# Reading mutations in a nanobody against SdhE

The target is the FAD assembly factor SdhE from Pseudomonadota: METSAMAPDKELIDERALSKLKWRCRRGLLENDIFIERFFRRFESNLTVGQGQGLSALMELSDKDLLDLHLERKSLAQVIAGAQVSVDLDRDDVREVLCMLKKPLER

The starting binder is a nanobody (VHH) of 124 residues: DVQLVESGGGLVQPGGSLRLSCAASGFTFGLYNMGWFRQAPGKEREFIGAITGSSGKTYYAVSEKGRFTISRDNSKNTLYLQMNSLRPEDTAVYYCAAVWIGMKISGGRDVDYWGQGTLVTVSS

Computed backbone of the complex, before any changes:
């Protein structure tokens, strides 16, 4: 197995891609939108392509499942077991972004 | 500017093989699912298949089962279509397409960027 010297998923996303990602991550449930807005406020200047991929995968979840993950009512494994999405969520980039989304604000 | 530039088209005999390439620039390739369409003279543009940006999973139109293979190289911003066992009905202009990673390519309505096309002619 061969990998490139500069892995493309480690590169920072460009401004056009960031703007599109922010638009595509808007939800209909206010609490999820607050969490997503805070995520971008904290991390947008240093988001990588891989993190964008992980975030996009999480956005395939229903509002209920996404909220349950944020509130730790369910683990990612529990959501995967019950999810009806076609997107593979059992990935390190998804776990990384979920941790970033869940970071507490009381800092 | 966004560009998708197909290459590798040409004249090939029935039963032959061709490999098409699509060079992408001007956008973050890894955040797009990529696909191939074709359009024969006088017919509607037809979906061939697609490959996801992150996981590299492929899906194909039922009619193309088994003869075509889609791959991508994110380090080279390039999409590929390997076509085997070519038949005269495969004669068409072949188009590269890009769609945002959160969307599926199904009928062309959600395609963000189209290439200019490359002609494949399968004839004796």
């Amino acid at each position: 197995m061969e990998t490139s010297a500069m892995a493309p998923d480690k590169e920072l996303i460009d401004e056009r891609a960031l703007s599109k990602l922010k638009w595509r991550c808007r939800r209909g449930l206010l609490e999820n939108d607050i969490f997503i807005e805070r995520f971008f406020r904290r991390f947008e200047s240093n988001l990588t392509v891989g993190q964008g991929q992980g975030l996009s995968a999480l956005m395939e979840l229903s509002d209920k499942d996404l909220l349950d993950l944020h509130l730790e009512r369910k683990s990612l494994a529990q959501v995967i077991a019950g999810a009806q999405v076609s997107v593979d969520l059992d990935r390190d980039d998804v776990r990384e972004v979920l941790c970033m989304l869940k970071k507490p604000l009381e800092r | 500017d966004v560009q998708l530039v197909e290459s590798g088209g040409g004249l090939v005999q029935p039963g032959g093989s061709l490999r098409l390439s699509c060079a992408a620039s001007g956008f973050t390739f890894g955040l797009y699912n990529m696909g191939w369409f074709r359009q024969a003279p006088g017919k509607e543009r037809e979906f061939i298949g697609a490959i996801t940006g992150s996981s590299g999973k492929t899906y194909y139109a039922v009619s193309e089962k088994g003869r075509f293979t889609i791959s991508r190289d994110n380090s080279k911003n390039t999409l590929y279509l390997q076509m085997n066992s070519l038949r005269p009905e495969d004669t068409a202009v072949y188009y590269c397409a890009a769609v945002w990673i959160g969307m599926k390519i199904s009928g062309g309505r959600d395609v963000d960027y189209w290439g200019q096309g490359t002609l494949v002619t399968v004839s004796s």

The site on SdhE combines the helical residues P8, R16, A17, K20, L21, R24, V49, G52, Q53, S56, E60 and D93 with the loop residues E11, L12, I13, D14, D88 and R91. Numbering runs sequentially along each chain and follows no antibody scheme.

All structures and outcomes here are computed, not measured. Each variant is built from and compared with the baseline, the best design so far. The first baseline is the starting nanobody, which has no reliably predicted placement on the target.

## S54->H

Does the S54->H variant gain or lose predicted affinity compared with the baseline? It gains predicted affinity.

With serine at this CDR2 position, there is no dependable interface to inspect. With histidine, the nanobody settles into place: H54 lies against target Q53 and R91 and forms a hydrogen bond to target D93. The ring probably supplies reach and packing surface that serine lacks, while staying polar enough for these neighbours. H54 joins the baseline.

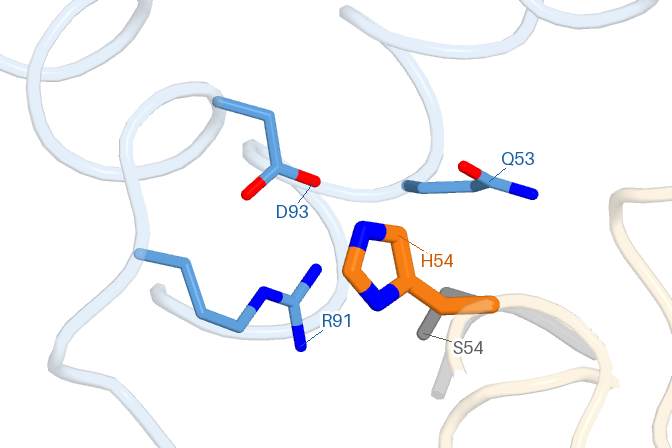
S54->H beside target Q53, R91 and D93, with the old side chain in gray, the new one in orange and target residues in blue. Dashes in these pictures mark polar contacts in a single prediction; the text goes by what most predictions agree on, which may be fewer bonds.

## W100->L and I101->P

Would ordering W100->L with I101->P give you a better binder than you have now? No, it is predicted to be far worse.

In the baseline's CDR3, W100 rests on target K20, L21 and R24, and I101 meets target Q53. The variant cannot be placed with confidence. Leucine offers less surface than tryptophan, and proline restricts the backbone, so either mutation could be responsible. Neither is kept.

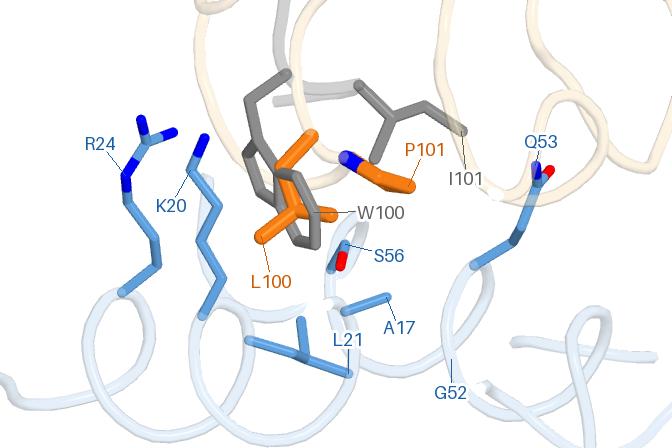
W100->L and I101->P near target K20, L21, R24 and Q53.

## T28->K

Is the T28->K variant expected to bind worse than the baseline? Yes, far worse.

T28 in CDR1 makes a hydrogen bond to target D14, and with lysine the binding pose becomes uncertain. A positive charge near an aspartate looks attractive, but lysine may be too long for a spot that a short polar group already reaches. T28 stays.

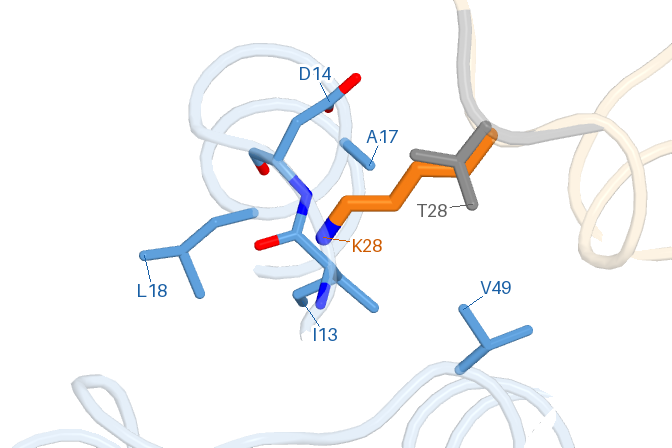
T28->K overlaid on the baseline pose, near target I13, D14 and V49.

## Y32->L

Does Y32->L raise or lower the modelled affinity? It lowers it sharply.

Y32 in CDR1 only grazes target K20, yet the leucine variant has no convincing placement. So light a contact does not explain the loss, though the ring might help support the nanobody's own loops. The baseline keeps Y32.

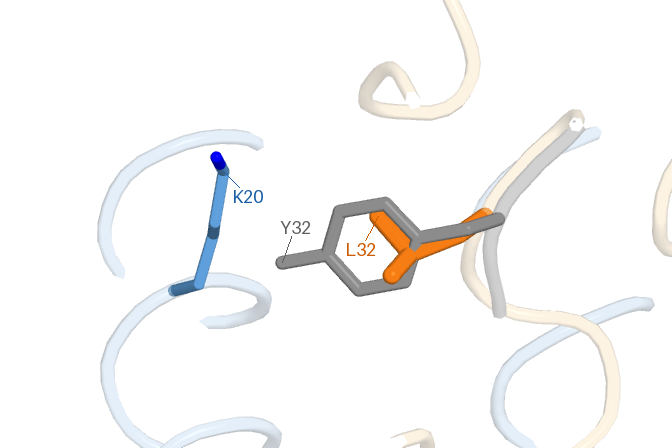
Y32->L overlaid on the baseline pose, beside target K20.

## G102->K

Would G102->K give you a better binder? No, the prediction is a much worse one.

G102 in CDR3 sits just within reach of target E60. Lysine might seem a natural partner for that acid, but no reliable complex emerges. The loop may need glycine's flexibility, or nearby target R24 and R27 may repel the added charge. G102 remains.

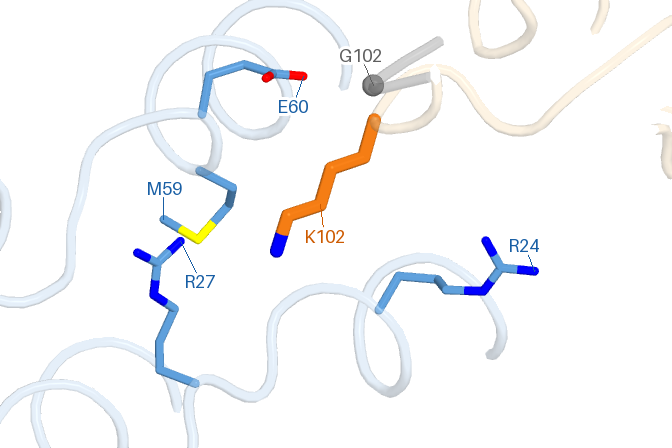
G102->K with target R24, R27, M59 and E60.

## Y32->W and D112->S

Is the variant with Y32->W and D112->S worse at binding than the baseline? Yes, it is computed to be far worse.

In the baseline, Y32 brushes target K20, while D112 in CDR3 forms a salt bridge with the same lysine. The variant has no settled pose. Removing the negative charge is a plausible cause, but the bulkier ring at position 32 could also contribute. Both mutations are dropped.

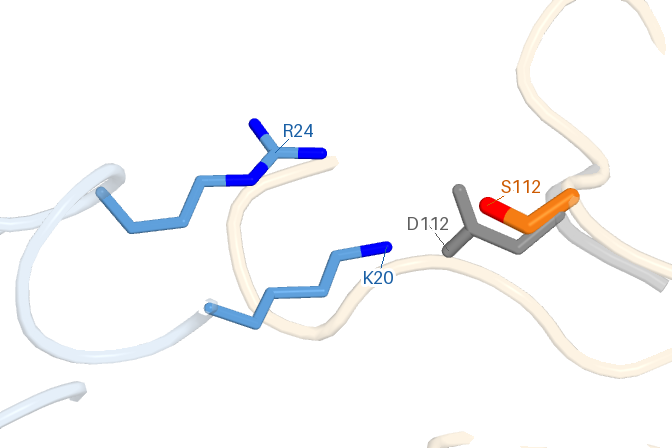
D112->S overlaid on the baseline pose, near target K20 and R24.

## T28->I

Does the T28->I variant gain or lose affinity? It is predicted to lose affinity.

Isoleucine branches like threonine but lacks the hydroxyl that can bond to target D14, and the variant's placement is uncertain. Together with the lysine result, this suggests that position 28 prefers a compact polar side chain. The baseline is unchanged.

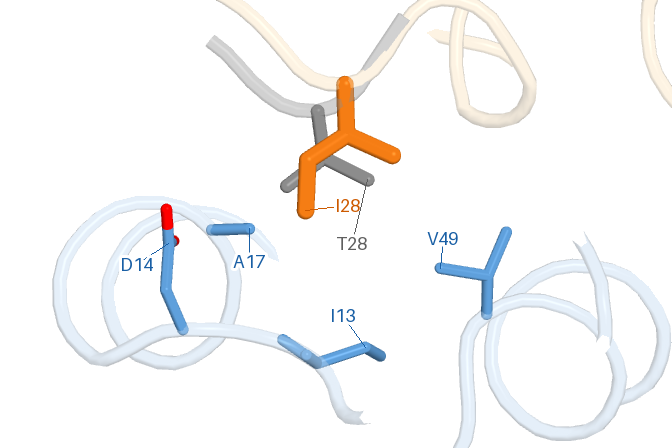
T28->I among target I13, D14, A17 and V49.

## H54->S and W100->L

Would ordering H54->S with W100->L improve on your current binder? No, it is expected to bind far worse.

This pair removes both the histidine that engages target Q53, R91 and D93 and the tryptophan that covers target K20, L21 and R24. No trustworthy pose remains. Serine at position 54 is already the poorer choice on its own, so the leucine's share of the loss is unknown. Neither mutation is carried forward.

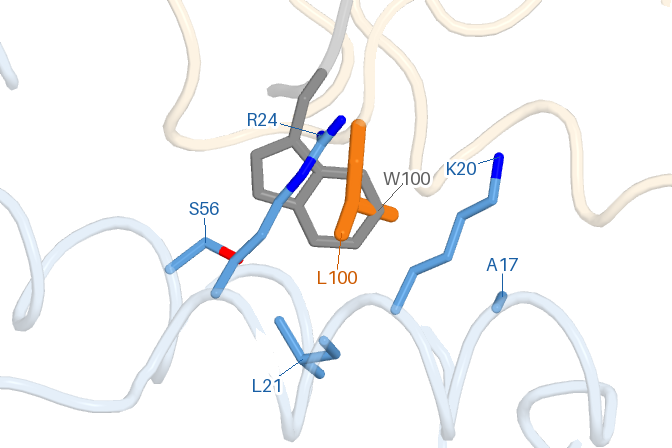
W100->L near target A17, K20, L21 and R24.

## G30->R

Is G30->R predicted to make binding worse? Yes, by a wide margin.

G30 in CDR1 uses its backbone to form a hydrogen bond with target Q53. With arginine there, the nanobody has no clear position on the target. A backbone bond requires a close approach, which a long side chain could obstruct. G30 is retained.

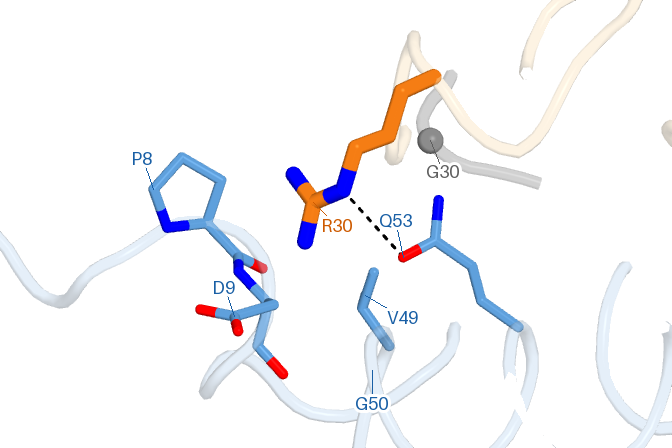
G30->R near target P8, D9, V49 and Q53.

## G30->N

Does the smaller substitution G30->N gain or lose predicted affinity? It loses a great deal.

Again the pose that joins the G30 backbone to target Q53 gives way to an uncertain one. Since asparagine also fares badly, arginine's length and charge are unlikely to be the whole story. The position may need a backbone shape that glycine adopts most easily, and G30 stays.

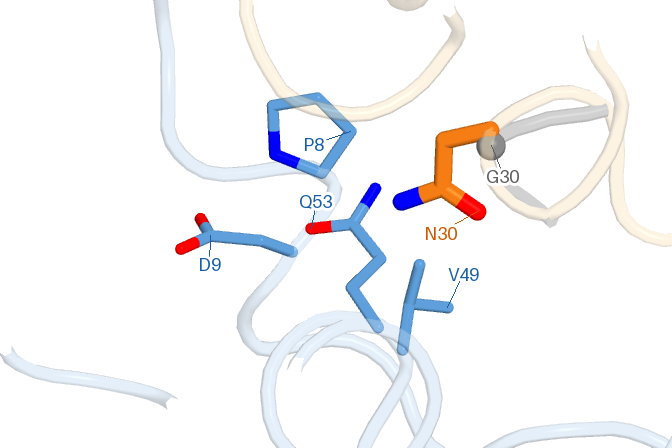
G30->N overlaid on the baseline pose, near target P8, D9, V49 and Q53.

## D112->E

Would D112->E give you a better binder than you have now? Yes, it is predicted to be far better.

Both acids form a salt bridge with target K20, but glutamate is one methylene longer. New contacts appear elsewhere: binder H54 now touches target V87, and framework residue S75 rests against target P8. The extra reach may let the nanobody sit more snugly while preserving the charge pair. E112 joins H54 in the baseline.

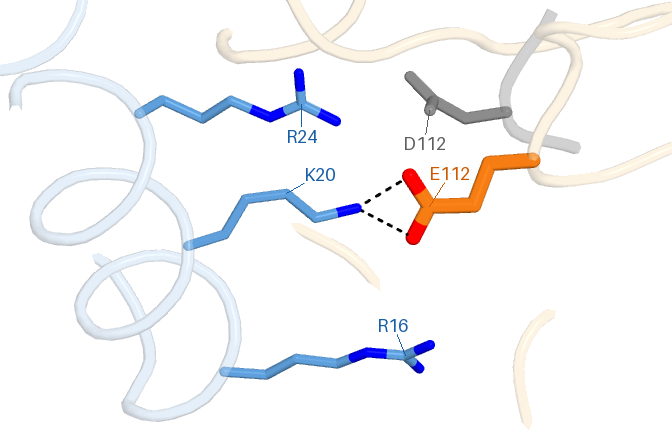
D112->E with target R16, K20 and R24.

## H54->A and E112->M

Is the variant with H54->A and E112->M a worse binder than this baseline? Yes, its modelled binding is much weaker.

By now H54 nestles against target Q53, A57, V87 and R91, with hydrogen bonds to target R91 and D93, while E112 pairs with target K20. Alanine gives up the ring, methionine gives up the charge, and the variant cannot be reliably placed. Both losses probably matter, though this variant cannot separate them. H54 and E112 remain.

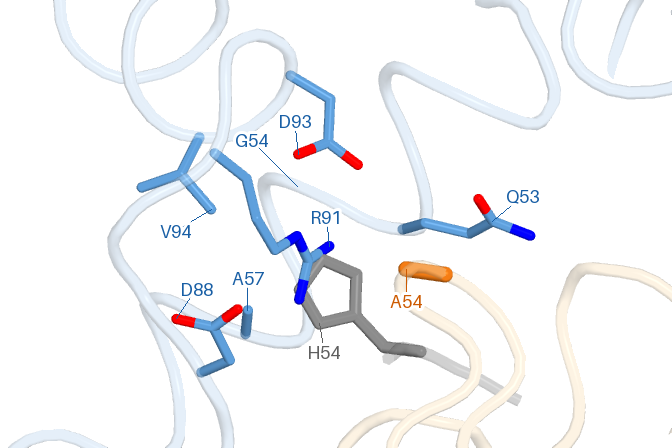
H54->A near target Q53, A57, R91 and D93.

## G53->K and S55->F

Does combining G53->K with S55->F raise or lower affinity? Predicted affinity falls steeply.

In CDR2, the backbone of binder G53 forms a hydrogen bond with target Q53, and binder S55 lightly touches target V87, D88 and R91. The variant lacks a dependable pose. Large side chains on both sides of H54 may crowd this part of the interface, but neither can be singled out. Both are set aside.

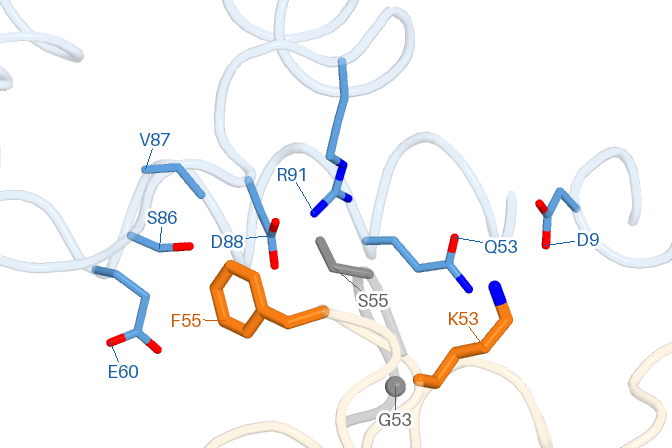
G53->K and S55->F near target Q53, V87, D88 and R91.

## G30->R with E112 in place

Would ordering G30->R give you a better binder now that the baseline carries E112? No, the prediction is again far worse.

The G30 backbone still bonds to target Q53, and arginine again leaves the placement unresolved. The preference for glycine therefore seems to be local, holding with either acid at position 112. G30 is kept.

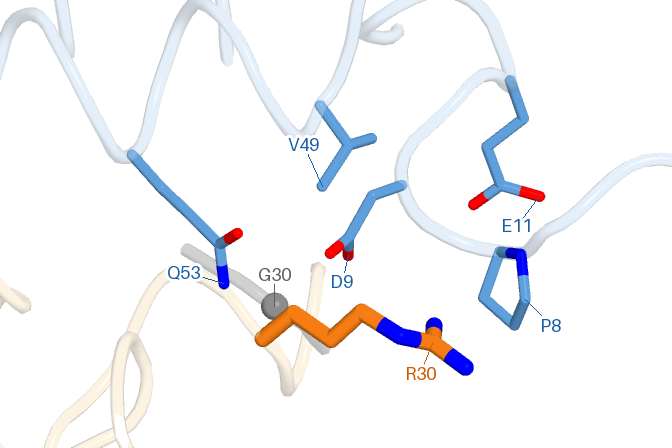
G30->R near target P8, E11, V49 and Q53.

## T28->N and R109->G

Is the variant with T28->N and R109->G worse at binding than the baseline? No, it is predicted to be better.

T28 bonds to target D14 and leans on target V49. N28 keeps the V49 contact, adds packing against target I13, and forms hydrogen bonds to target E11 and the backbone of target L12 and D14. Binder L31 also gains contact with target V49.

Position 109 in CDR3 makes no lasting target contact as arginine or glycine. The contacts thus point toward N28, whose amide can both donate and accept hydrogen bonds, but this pair alone cannot assign credit. Both mutations enter the baseline.

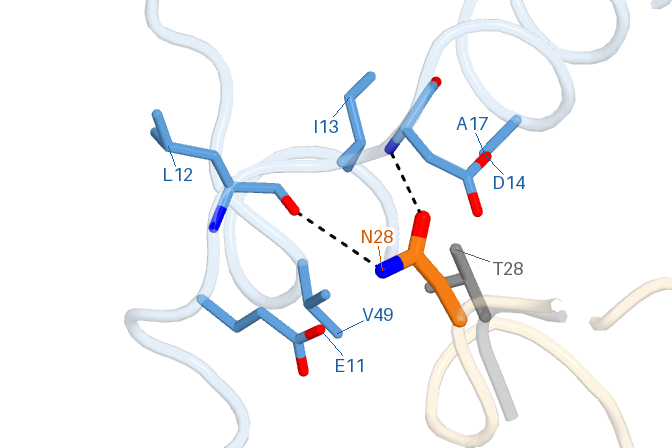
T28->N with target E11, L12, I13, D14 and V49.

## L31->I

Does the L31->I variant gain or lose affinity? It suffers a large predicted loss.

L31 in CDR1 fits among target I13, V49, G52 and Q53, whereas the isoleucine variant finds no convincing pose. The side chains are equal in size and both hydrophobic, so shape is the likely cause: isoleucine branches closer to the backbone. L31 stays.

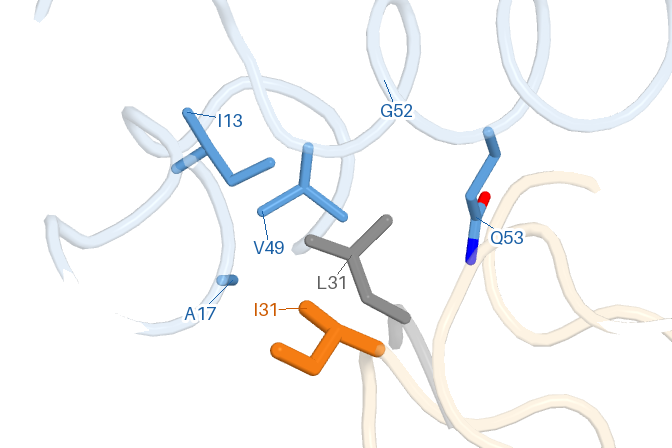
L31->I among target I13, V49, G52 and Q53.

## N28->T

Would N28->T, with G109 left in place, give you a better binder? No, it is expected to be worse.

Threonine returns to bonding with target D14 and touching target V49. The contacts with target E11, L12 and I13 disappear from this position, and binder L31 loses its packing against target V49. Because only position 28 changes, this variant isolates a predicted benefit of asparagine. N28 is retained.

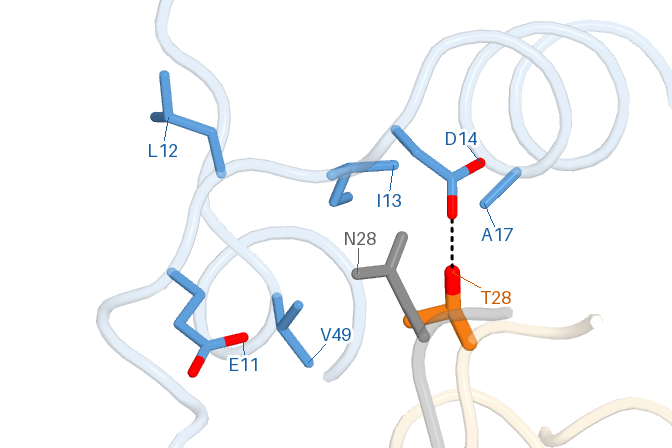
N28->T with target E11, L12, I13, D14 and V49.

## The resulting design

The best design overall carries T28->N, S54->H, R109->G and D112->E. It is predicted to bind far better than the start, with moderate confidence in the modelled interface.

Its sequence is: DVQLVESGGGLVQPGGSLRLSCAASGFNFGLYNMGWFRQAPGKEREFIGAITGHSGKTYYAVSEKGRFTISRDNSKNTLYLQMNSLRPEDTAVYYCAAVWIGMKISGGGDVEYWGQGTLVTVSS

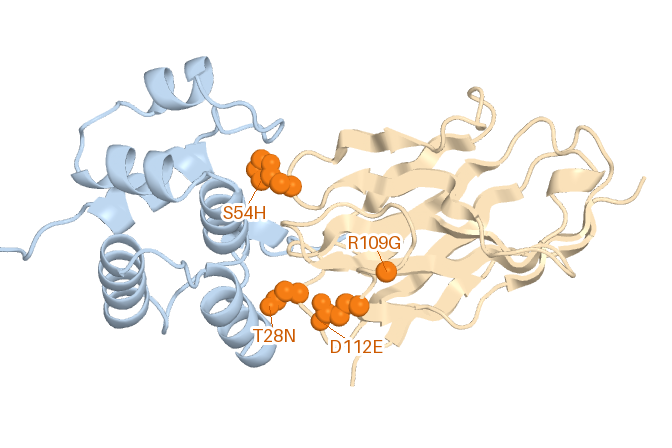
The whole final complex, with the target in pale blue, the binder in pale orange and side chains that differ from the start as orange spheres.

## What SdhE wants from a binder

In CDR1, the predictions favor a compact polar residue at position 28, with asparagine best among those tried for engaging the target loop from E11 to D14. They also favor glycine at 30, whose backbone meets target Q53, and leucine at 31 against target I13 and V49. Around these, the binder's G26 backbone bonds to target R16, and framework N74 and S75 rest on target P8, though no variant tests these positions.

In CDR2, they favor histidine at 54, packing against target Q53 and R91 and bonding to target D93. In CDR3, they favor an acid at 112 facing target K20, with glutamate well ahead of aspartate. W100 spreads over target A17, K20, L21 and R24, and I101 touches target Q53. Both look worth keeping, although the evidence comes only from paired mutations. G109 has no demonstrated benefit of its own.

The predictions argue against replacing the glycines at 30 and 102, enlarging 53 and 55 together, or putting lysine or isoleucine at 28. They also warn against treating L31->I as harmless because it is conservative, or Y32 as expendable because its contact is light.